# Fitting a nanobody to a four helix bundle

A helical surface poses a problem of mixed chemistry: a binder must cover the hydrophobic side chains between the helices while satisfying the polar groups beside them. On this target, a four helix bundle protein from Alphaproteobacteria, a largely aliphatic patch lay among a histidine, a glutamine and several arginines.

Target sequence: MTLAESCYAFTKPFPREEMFGLTSQIRRAAASVAANIAEGHGRESTVSFVHFLRIAQGSLKELETHLLPSGRVGLTQPEPLNAIVKRCESVGRQLRALIRSLQRRVEIEKGSR

Starting nanobody: QVQLQESGGGLEQPGGSLRLSCATSGVILSNSVMGWYRQAPGKQRELVATFFSGEVISYADFVEGRFTISRDNAKNTVYLQMNGLRPEDTAVYYCHAWSIRSPDAPADEYWGQGTQVTVSS

Structure prediction before any mutation:
């Protein structure tokens, strides 16, 4: 199950008044993480790849920002919330590591040209 | 050194199934963007599926829910389960990775040798 699918399931029991509030914001941010990683993947330039991964980082931080209030206002149990937050933290660590390794590649490419 | 080695290709009938495997060695798989590409004769190589950080990231639109990418960390292997095969899926399928060889290394791009998938019309 993808992070986006997990966020959809996580928000499914939210009250209808959140349809255009936290439910919408959580689902959009989660989908944006995946979309930007996919957009950067492929045979685009290393600089372009890093660009999209940094956008994905921003979307991930936005997702986390919306997840926290859902717990504070009682929209979710602690266990489902903690599980999604841990997945966000794992993806965030791996995004940072990947971006750093790609930045090293960018510097090698500049030095060769 | 670094190897991505595909297997599981072959000849199938329309509606059939194949499972492609990509055995990896020499890379840190947990920090990799992995995927499958395909190239039909006379066409450009195109992305089929993307996997990152234990997550399935995307599938190309032409997959239409028929293919599933997965990873077995214990075997350092990425799979592409292909169901509902069509003649237009006929192509060489390549395993692909952006990955690192060691924790401080720059990321590099790696390709497998390819495995032929042929779906008879």

Numbering is sequential along each chain and follows no antibody scheme. Initially, the binder's CDR2 covered the target around Ile37 and Gln94, CDR3 reached from target Phe49 to Ile108, and several binder residues surrounded target His41. Each variant was made from the best design so far, the incumbent. All structures and binding effects were computed, and however plausible, none was measured.

## 1. Val56→Asp

Val56→Asp was predicted to destabilize the complex severely and was dropped. This CDR2 valine had only grazed target Thr2, yet the variant could not be placed reliably. That contact did not explain the loss, though a charge near the hydrophobic patch may have been costly.

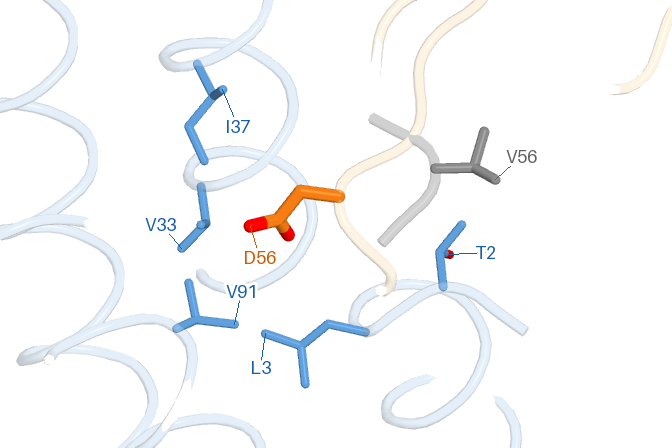
Val56→Asp laid onto the earlier pose, with the old side chain gray, the new one orange and target residues, including Thr2, Ile37 and Val91, blue. Here and below, any dashes link polar atoms that lie close in one sampled model; the text follows the consensus of the predictions, so the two can differ.

## 2. Phe52→Met and Asp104→Arg

With Phe52→Met and Asp104→Arg, predicted affinity increased, and this variant became the incumbent. In CDR2, methionine kept the ring's contacts with target Ile37, Gln94 and Leu95 but gave up Leu98, while binder Ser58 gained target Ala34. Binder residue 104, in CDR3, only brushed target Arg104 in either form. A flexible side chain may have fitted better between the helices, but neither edit was isolated.

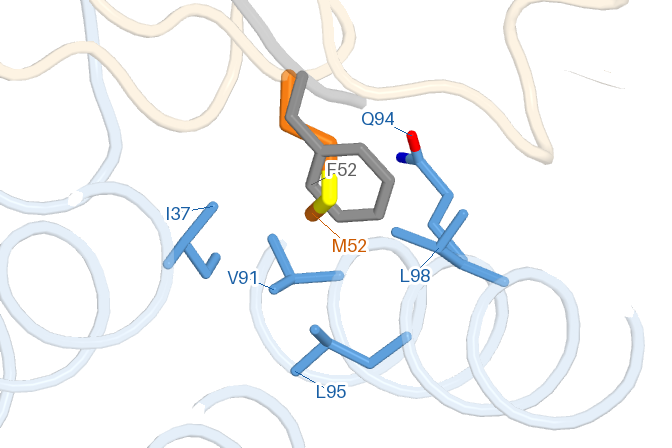
Phe52→Met beside target Ile37, Gln94, Leu95 and Leu98.

## 3. Ser30→Gln and Pro106→Asp

Ser30→Gln with Pro106→Asp was predicted to bind far worse and was discarded. Binder residue 30 remained marginal to target Gln94. In CDR3, proline had rested against target Arg104, Arg105 and Ile108, whereas aspartate offered only a salt bridge to Arg104. Binder Ala107 also lost its backbone hydrogen bond to target Ser101, suggesting that proline had helped shape the loop.

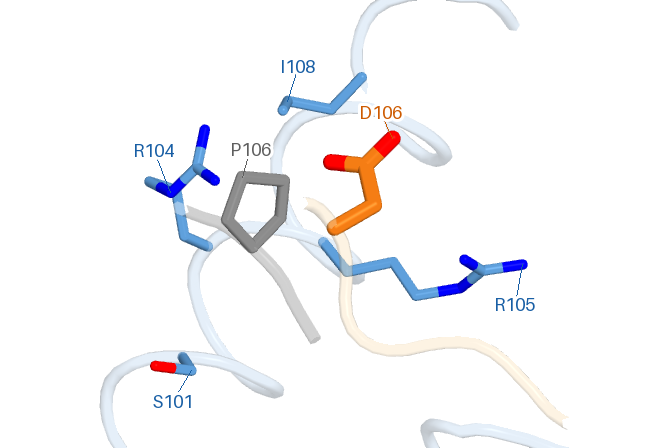
Pro106→Asp with target Ser101, Arg104, Arg105 and Ile108.

## 4. Asn31→Asp and Asp108→Lys

Together, Asn31→Asp and Asp108→Lys were predicted to be highly damaging, so the incumbent stood. Binder Asn31 had lightly touched target Ala97 and Leu98, and binder Asp108 had formed a salt bridge with target Arg105. No dependable pose remained. Lysine probably repelled the arginine, although a new charge near the leucine could also have hurt.

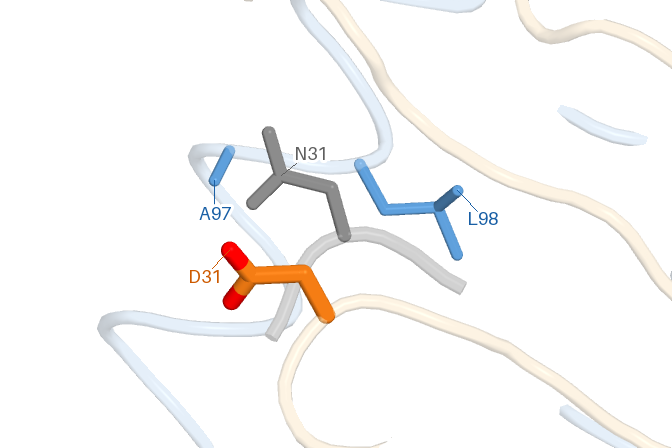
Asn31→Asp laid onto the earlier pose near target Ala97 and Leu98.

## 5. Glu55→Gly

Glu55→Gly sharply decreased predicted affinity and was rejected. This CDR2 glutamate had made a backbone hydrogen bond to target Leu3, a salt bridge to Arg87 and contact with Val91. With glycine, the binder's placement became uncertain, plausibly because removing the side chain both uncovered the target and loosened the loop.

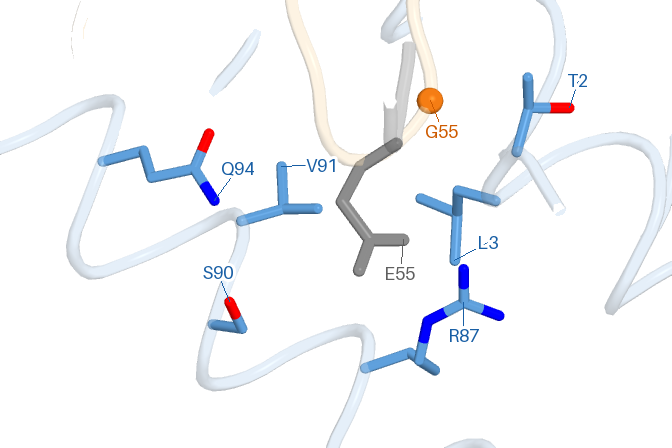
Glu55→Gly near target Leu3, Arg87 and Val91.

## 6. Gly54→Leu

Gly54→Leu was predicted to be deleterious and was not kept. Glycine had skimmed target Met1 and Thr2, while leucine found no lasting partner. Binder Glu55 lost its backbone bond to target Leu3, binder Ile57 replaced Val56 against target Ala34 and Ile37, and binder Ser53 settled against target Gln94. The added bulk apparently shifted CDR2.

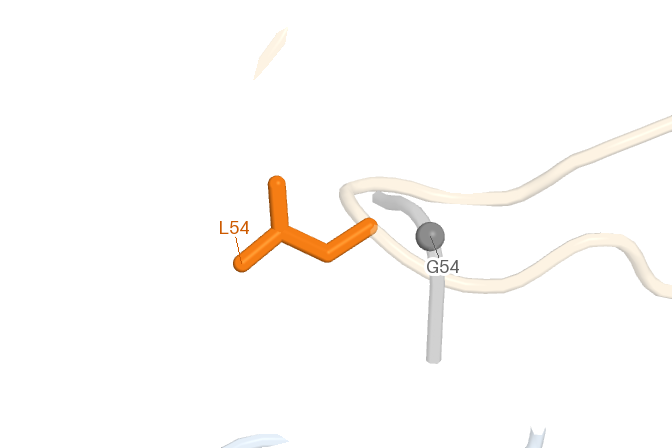
Gly54→Leu, with no target residue close enough to draw.

## 7. Ser53→Asp and Ser58→Pro

The variant carrying Ser53→Asp and Ser58→Pro was predicted to bind worse, leaving the incumbent in place. Binder residue 53 still hydrogen-bonded to target Gln94, but now through its backbone, and residue 58 stayed against target Ala34. Either the lost hydroxyl bond or proline's constraint on CDR2 could have been responsible.

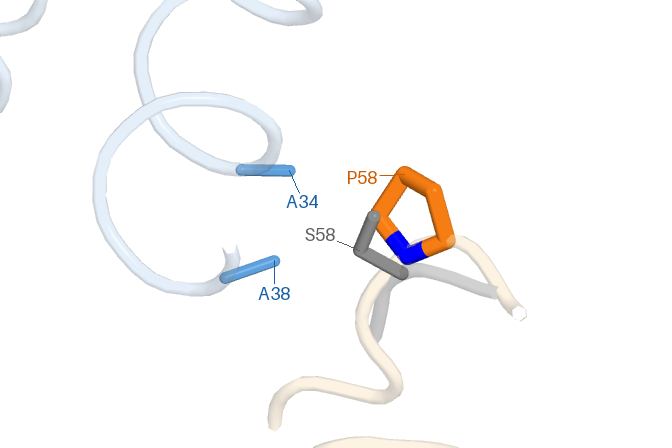
Ser58→Pro beside target Ala34 and Ala38.

## 8. Thr50→Tyr

Thr50→Tyr was predicted to destabilize the complex greatly, so threonine stayed. It had nestled against target Ile37, Ala38 and His41 and hydrogen-bonded to the histidine. The tyrosine variant had no convincing pose, suggesting too little room for an aromatic ring at the base of CDR2.

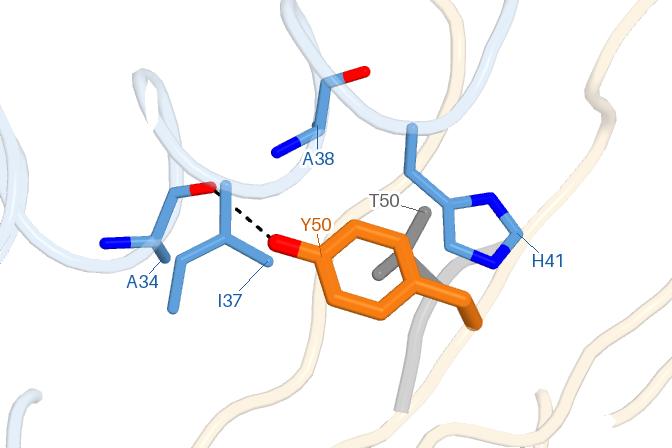
Thr50→Tyr with target Ile37, Ala38 and His41.

## 9. Gly54→Ser

Gly54→Ser was predicted to be beneficial and was carried forward. Like glycine, serine only skimmed target Met1 and Thr2. Binder Glu55 gained packing against target Arg87, while binder Thr50 lost its hydrogen bond to target His41. These contacts gave no clear explanation, though a small side chain may have steadied the turn without leucine's bulk.

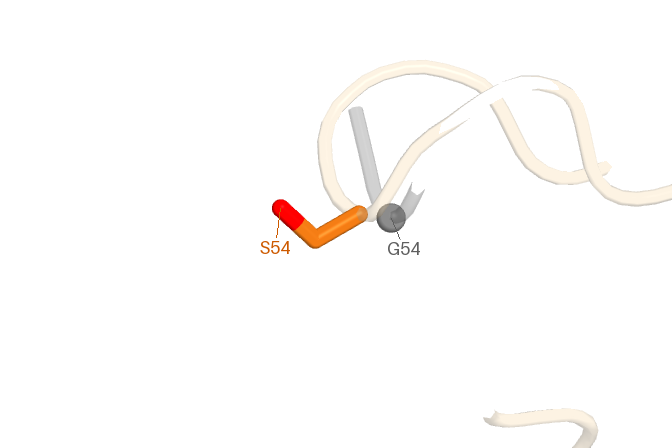
Gly54→Ser, with no target residue near enough to appear.

## 10. Glu55→Leu and Arg104→Asp

Glu55→Leu and Arg104→Asp were jointly predicted to stabilize the complex, giving a new incumbent. Leucine gave up the salt bridge to target Arg87 and a side-chain bond to Leu3, but retained the backbone bond and the packing against Arg87 and Val91. Binder Thr50 regained its hydrogen bond to target His41. Binder residue 104 kept a backbone bond to target Arg104, where restoring aspartate may have relieved repulsion. The two contributions could not be separated.

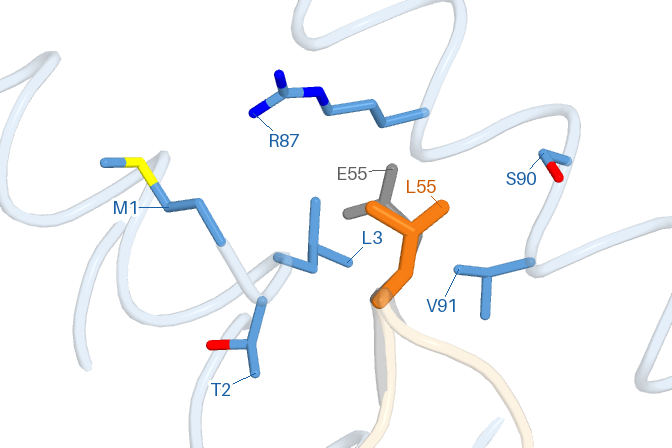
Glu55→Leu near target Leu3, Arg87 and Val91.

## 11. Val33→Ala and Trp98→Glu

Val33→Ala with Trp98→Glu was predicted to be strongly deleterious, and neither was retained. In CDR1, valine had contacted target His41, Phe49 and Leu98; in CDR3, tryptophan had covered target Phe49 and Leu102. The variant lacked a reliable pose, probably because it stripped cover from this hydrophobic patch while introducing a charge.

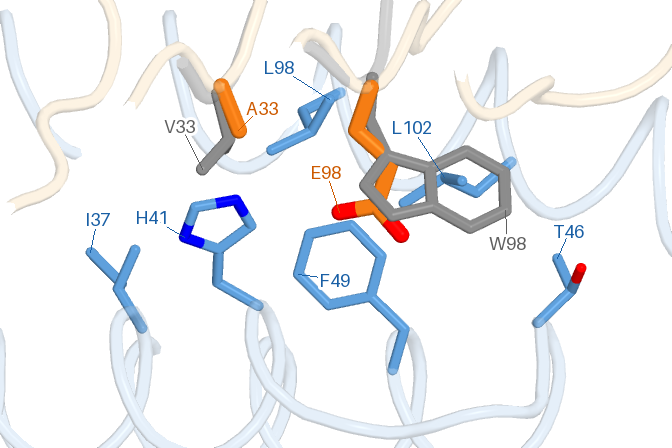
Val33→Ala and Trp98→Glu laid onto the earlier pose near target His41, Phe49, Leu98 and Leu102.

## 12. Leu55→Ser and Pro106→Ser

After Leu55→Ser and Pro106→Ser, predicted affinity decreased steeply, and the incumbent remained. Binder Ser55 hydrogen-bonded to target Arg87 but lost leucine's packing there and at Val91, while binder Ser106 no longer reached target Ile108. Target His41 gained contact with binder Tyr37 but lost its bond to Thr50. A new polar contact apparently could not repay the lost nonpolar surface.

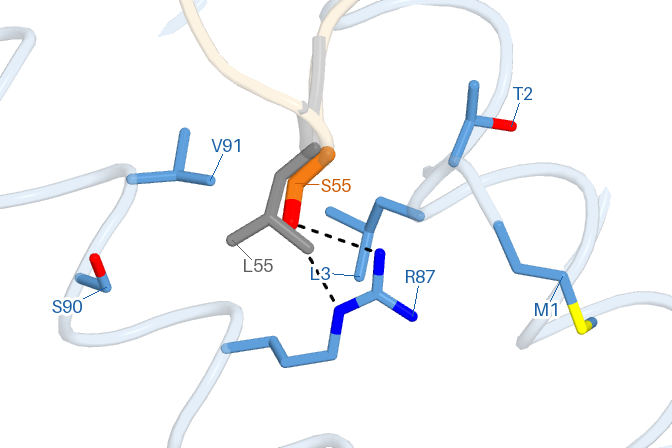
Leu55→Ser with target Leu3, Arg87 and Val91.

## 13. Val33→Leu

Val33→Leu was predicted to be neutral, so valine stayed. Leucine met the same target residues, His41, Phe49 and Leu98. Binder Leu47 also reached target His41, and binder Trp98 reached target Arg105. The site seemed to accept a larger aliphatic group without rewarding it.

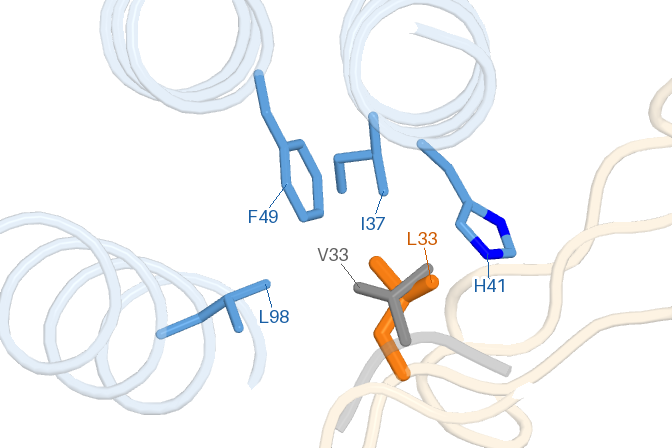
Val33→Leu beside target His41, Phe49 and Leu98.

## 14. Leu55→Glu and Val56→Ile

Leu55→Glu plus Val56→Ile was predicted to bind about as well as the incumbent and did not replace it. Glutamate recovered its salt bridge to target Arg87 and side-chain bond to Leu3, while isoleucine matched valine against target Ala34, Ile37 and Val91. The cost of desolvating glutamate may have offset its polar bonds.

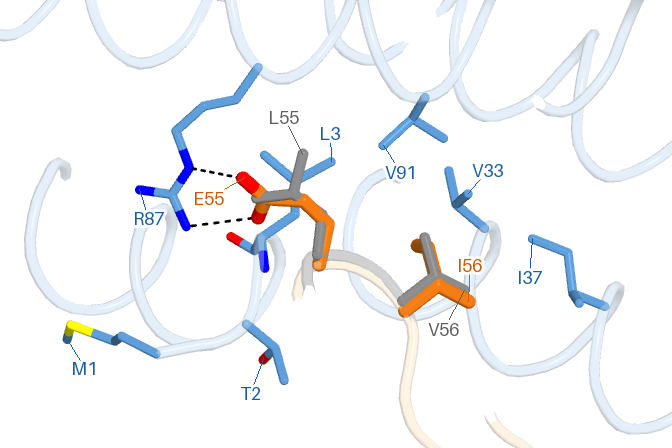
Leu55→Glu and Val56→Ile near target Leu3, Ile37, Arg87 and Val91.

## 15. Met52→Phe and Ser58→Gly

Combining Met52→Phe with Ser58→Gly was predicted to destabilize the complex, and both were dropped. Phenylalanine regained target Leu98, binder Leu47 gained target His41 and Gly42, and binder residue 58 remained peripheral to target Ala34 and Ala38. The added contacts did not explain the decline; a poorly fitting ring or a looser backbone might.

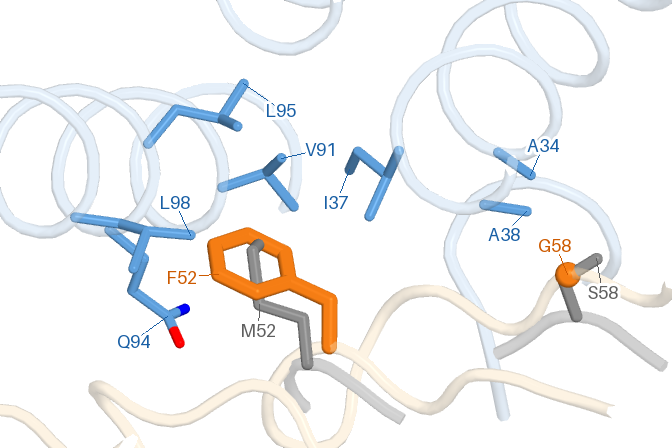
Met52→Phe and Ser58→Gly with target Ala34, Ile37, Gln94 and Leu98.

## 16. Met52→Phe and Trp98→Tyr

Met52→Phe with Trp98→Tyr was predicted to bind much worse and was set aside. Phenylalanine again added target Leu98, while tyrosine kept target Phe49 and Leu102 and added His41. The steeper decline than in variant 15 hinted that tryptophan's broader ring mattered, although that edit was not isolated.

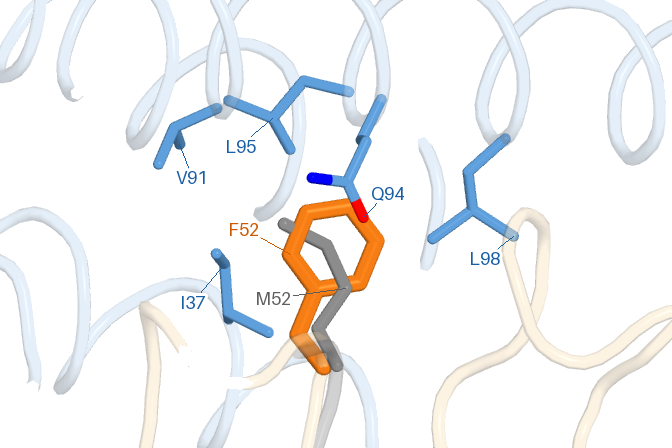
Met52→Phe beside target Ile37, Gln94, Leu95 and Leu98.

## 17. Leu55→Glu and Ala105→Asp

Leu55→Glu and Ala105→Asp were predicted to be tolerated without gain, so the incumbent held. Glutamate restored its polar bonds to target Arg87 and Leu3. Binder residue 105 hardly met target Ser101 and Arg104 in either form, so its new charge probably stayed in solvent.

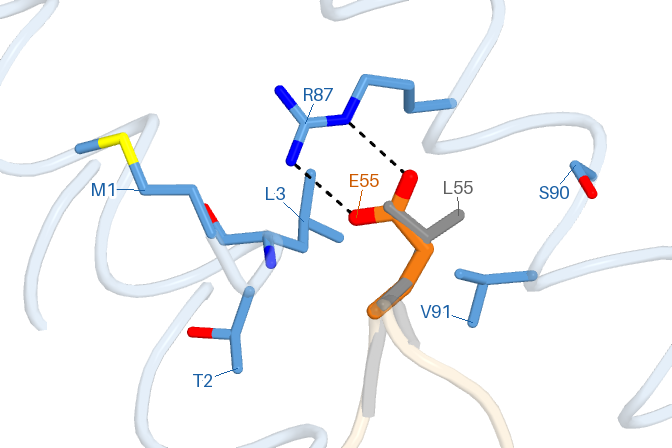
Leu55→Glu with target Leu3, Arg87 and Val91.

## 18. Ser53→Lys and Trp98→Met

The pair Ser53→Lys and Trp98→Met was predicted to be severely damaging and was rejected. Lysine lost serine's hydrogen bond to target Gln94, while methionine still touched target Phe49 and Leu102. Binder Ile100 gained target Ala97, Leu98 and Ser101, but binder Val33, Met52 and Leu55 lost target Leu98, Leu95 and Arg87, respectively. The interface appeared to have settled into a poorer fit.

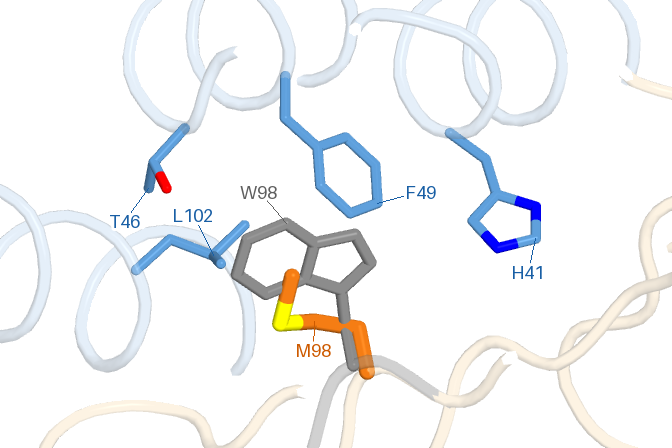
Trp98→Met near target His41, Phe49 and Leu102.

## 19. Ser53→Leu and Trp98→Tyr

With Ser53→Leu and Trp98→Tyr, predicted affinity decreased greatly, and neither edit was kept. Leucine replaced the hydrogen bond to target Gln94 with packing, and tyrosine again added target His41. Despite new contacts from binder Leu47 and Ile100, binder Met52 lost target Gln94, and binder Asp108 lost its salt bridge to target Arg105. Extra packing seemingly could not replace the polar bonds, the indole ring, or both.

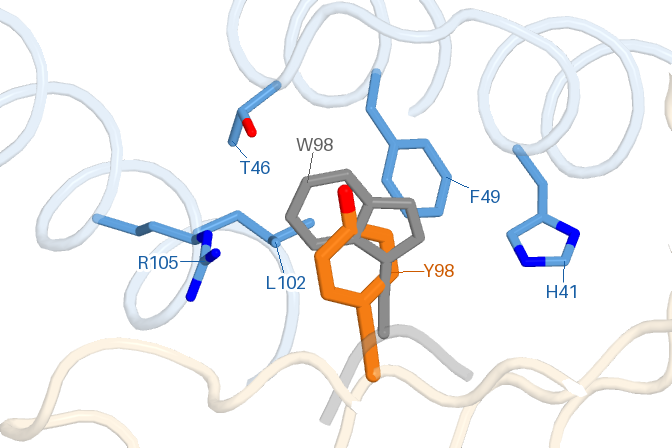
Trp98→Tyr with target His41, Phe49, Leu102 and Arg105.

## The final design and what the predictions favored

Variant 10 was the best overall and was predicted to bind far better than the start. It differed by Phe52→Met, Gly54→Ser and Glu55→Leu, all in CDR2, since binder residue 104 had returned to aspartate.

Final nanobody: QVQLQESGGGLEQPGGSLRLSCATSGVILSNSVMGWYRQAPGKQRELVATFMSSLVISYADFVEGRFTISRDNAKNTVYLQMNGLRPEDTAVYYCHAWSIRSPDAPADEYWGQGTQVTVSS

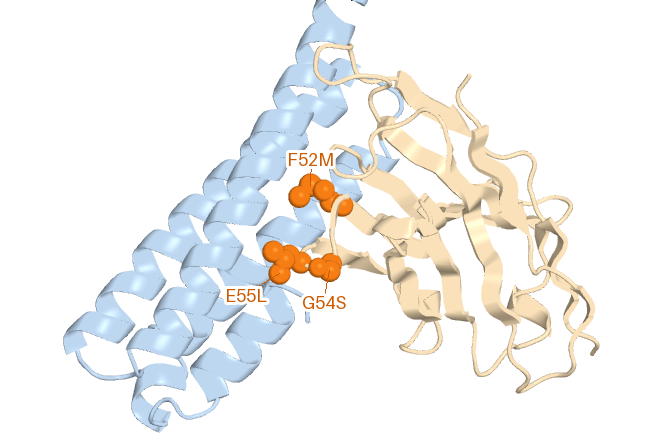
The final complex, with the target pale blue, the binder pale orange and side chains differing from the start as orange spheres.

The predictions favored closely fitted hydrophobic cover: binder Trp98 over target Phe49 and Leu102, valine or leucine at binder position 33, and binder Met52 and Val56 against target Ile37. Binder position 55 suited leucine or glutamate, both long enough to lie against target Arg87 and Val91, and position 54 did best with serine.

Polar contacts completed the modelled interface, with binder Thr50 and His96 bonding to target His41, binder Ser53 to target Gln94, and binder Asp108 to target Arg105. Binder Pro106 covered target Ile108, beside the backbone bond from binder Ala107 to target Ser101.

Single edits to the binder argued against bulk at 50 or 54, glycine at 55 and aspartate at 56. Paired edits argued, less specifically, against replacing Ser53, Trp98 or Pro106, or reversing the charge at 108. Extra contacts or salt bridges alone did not reliably increase predicted affinity.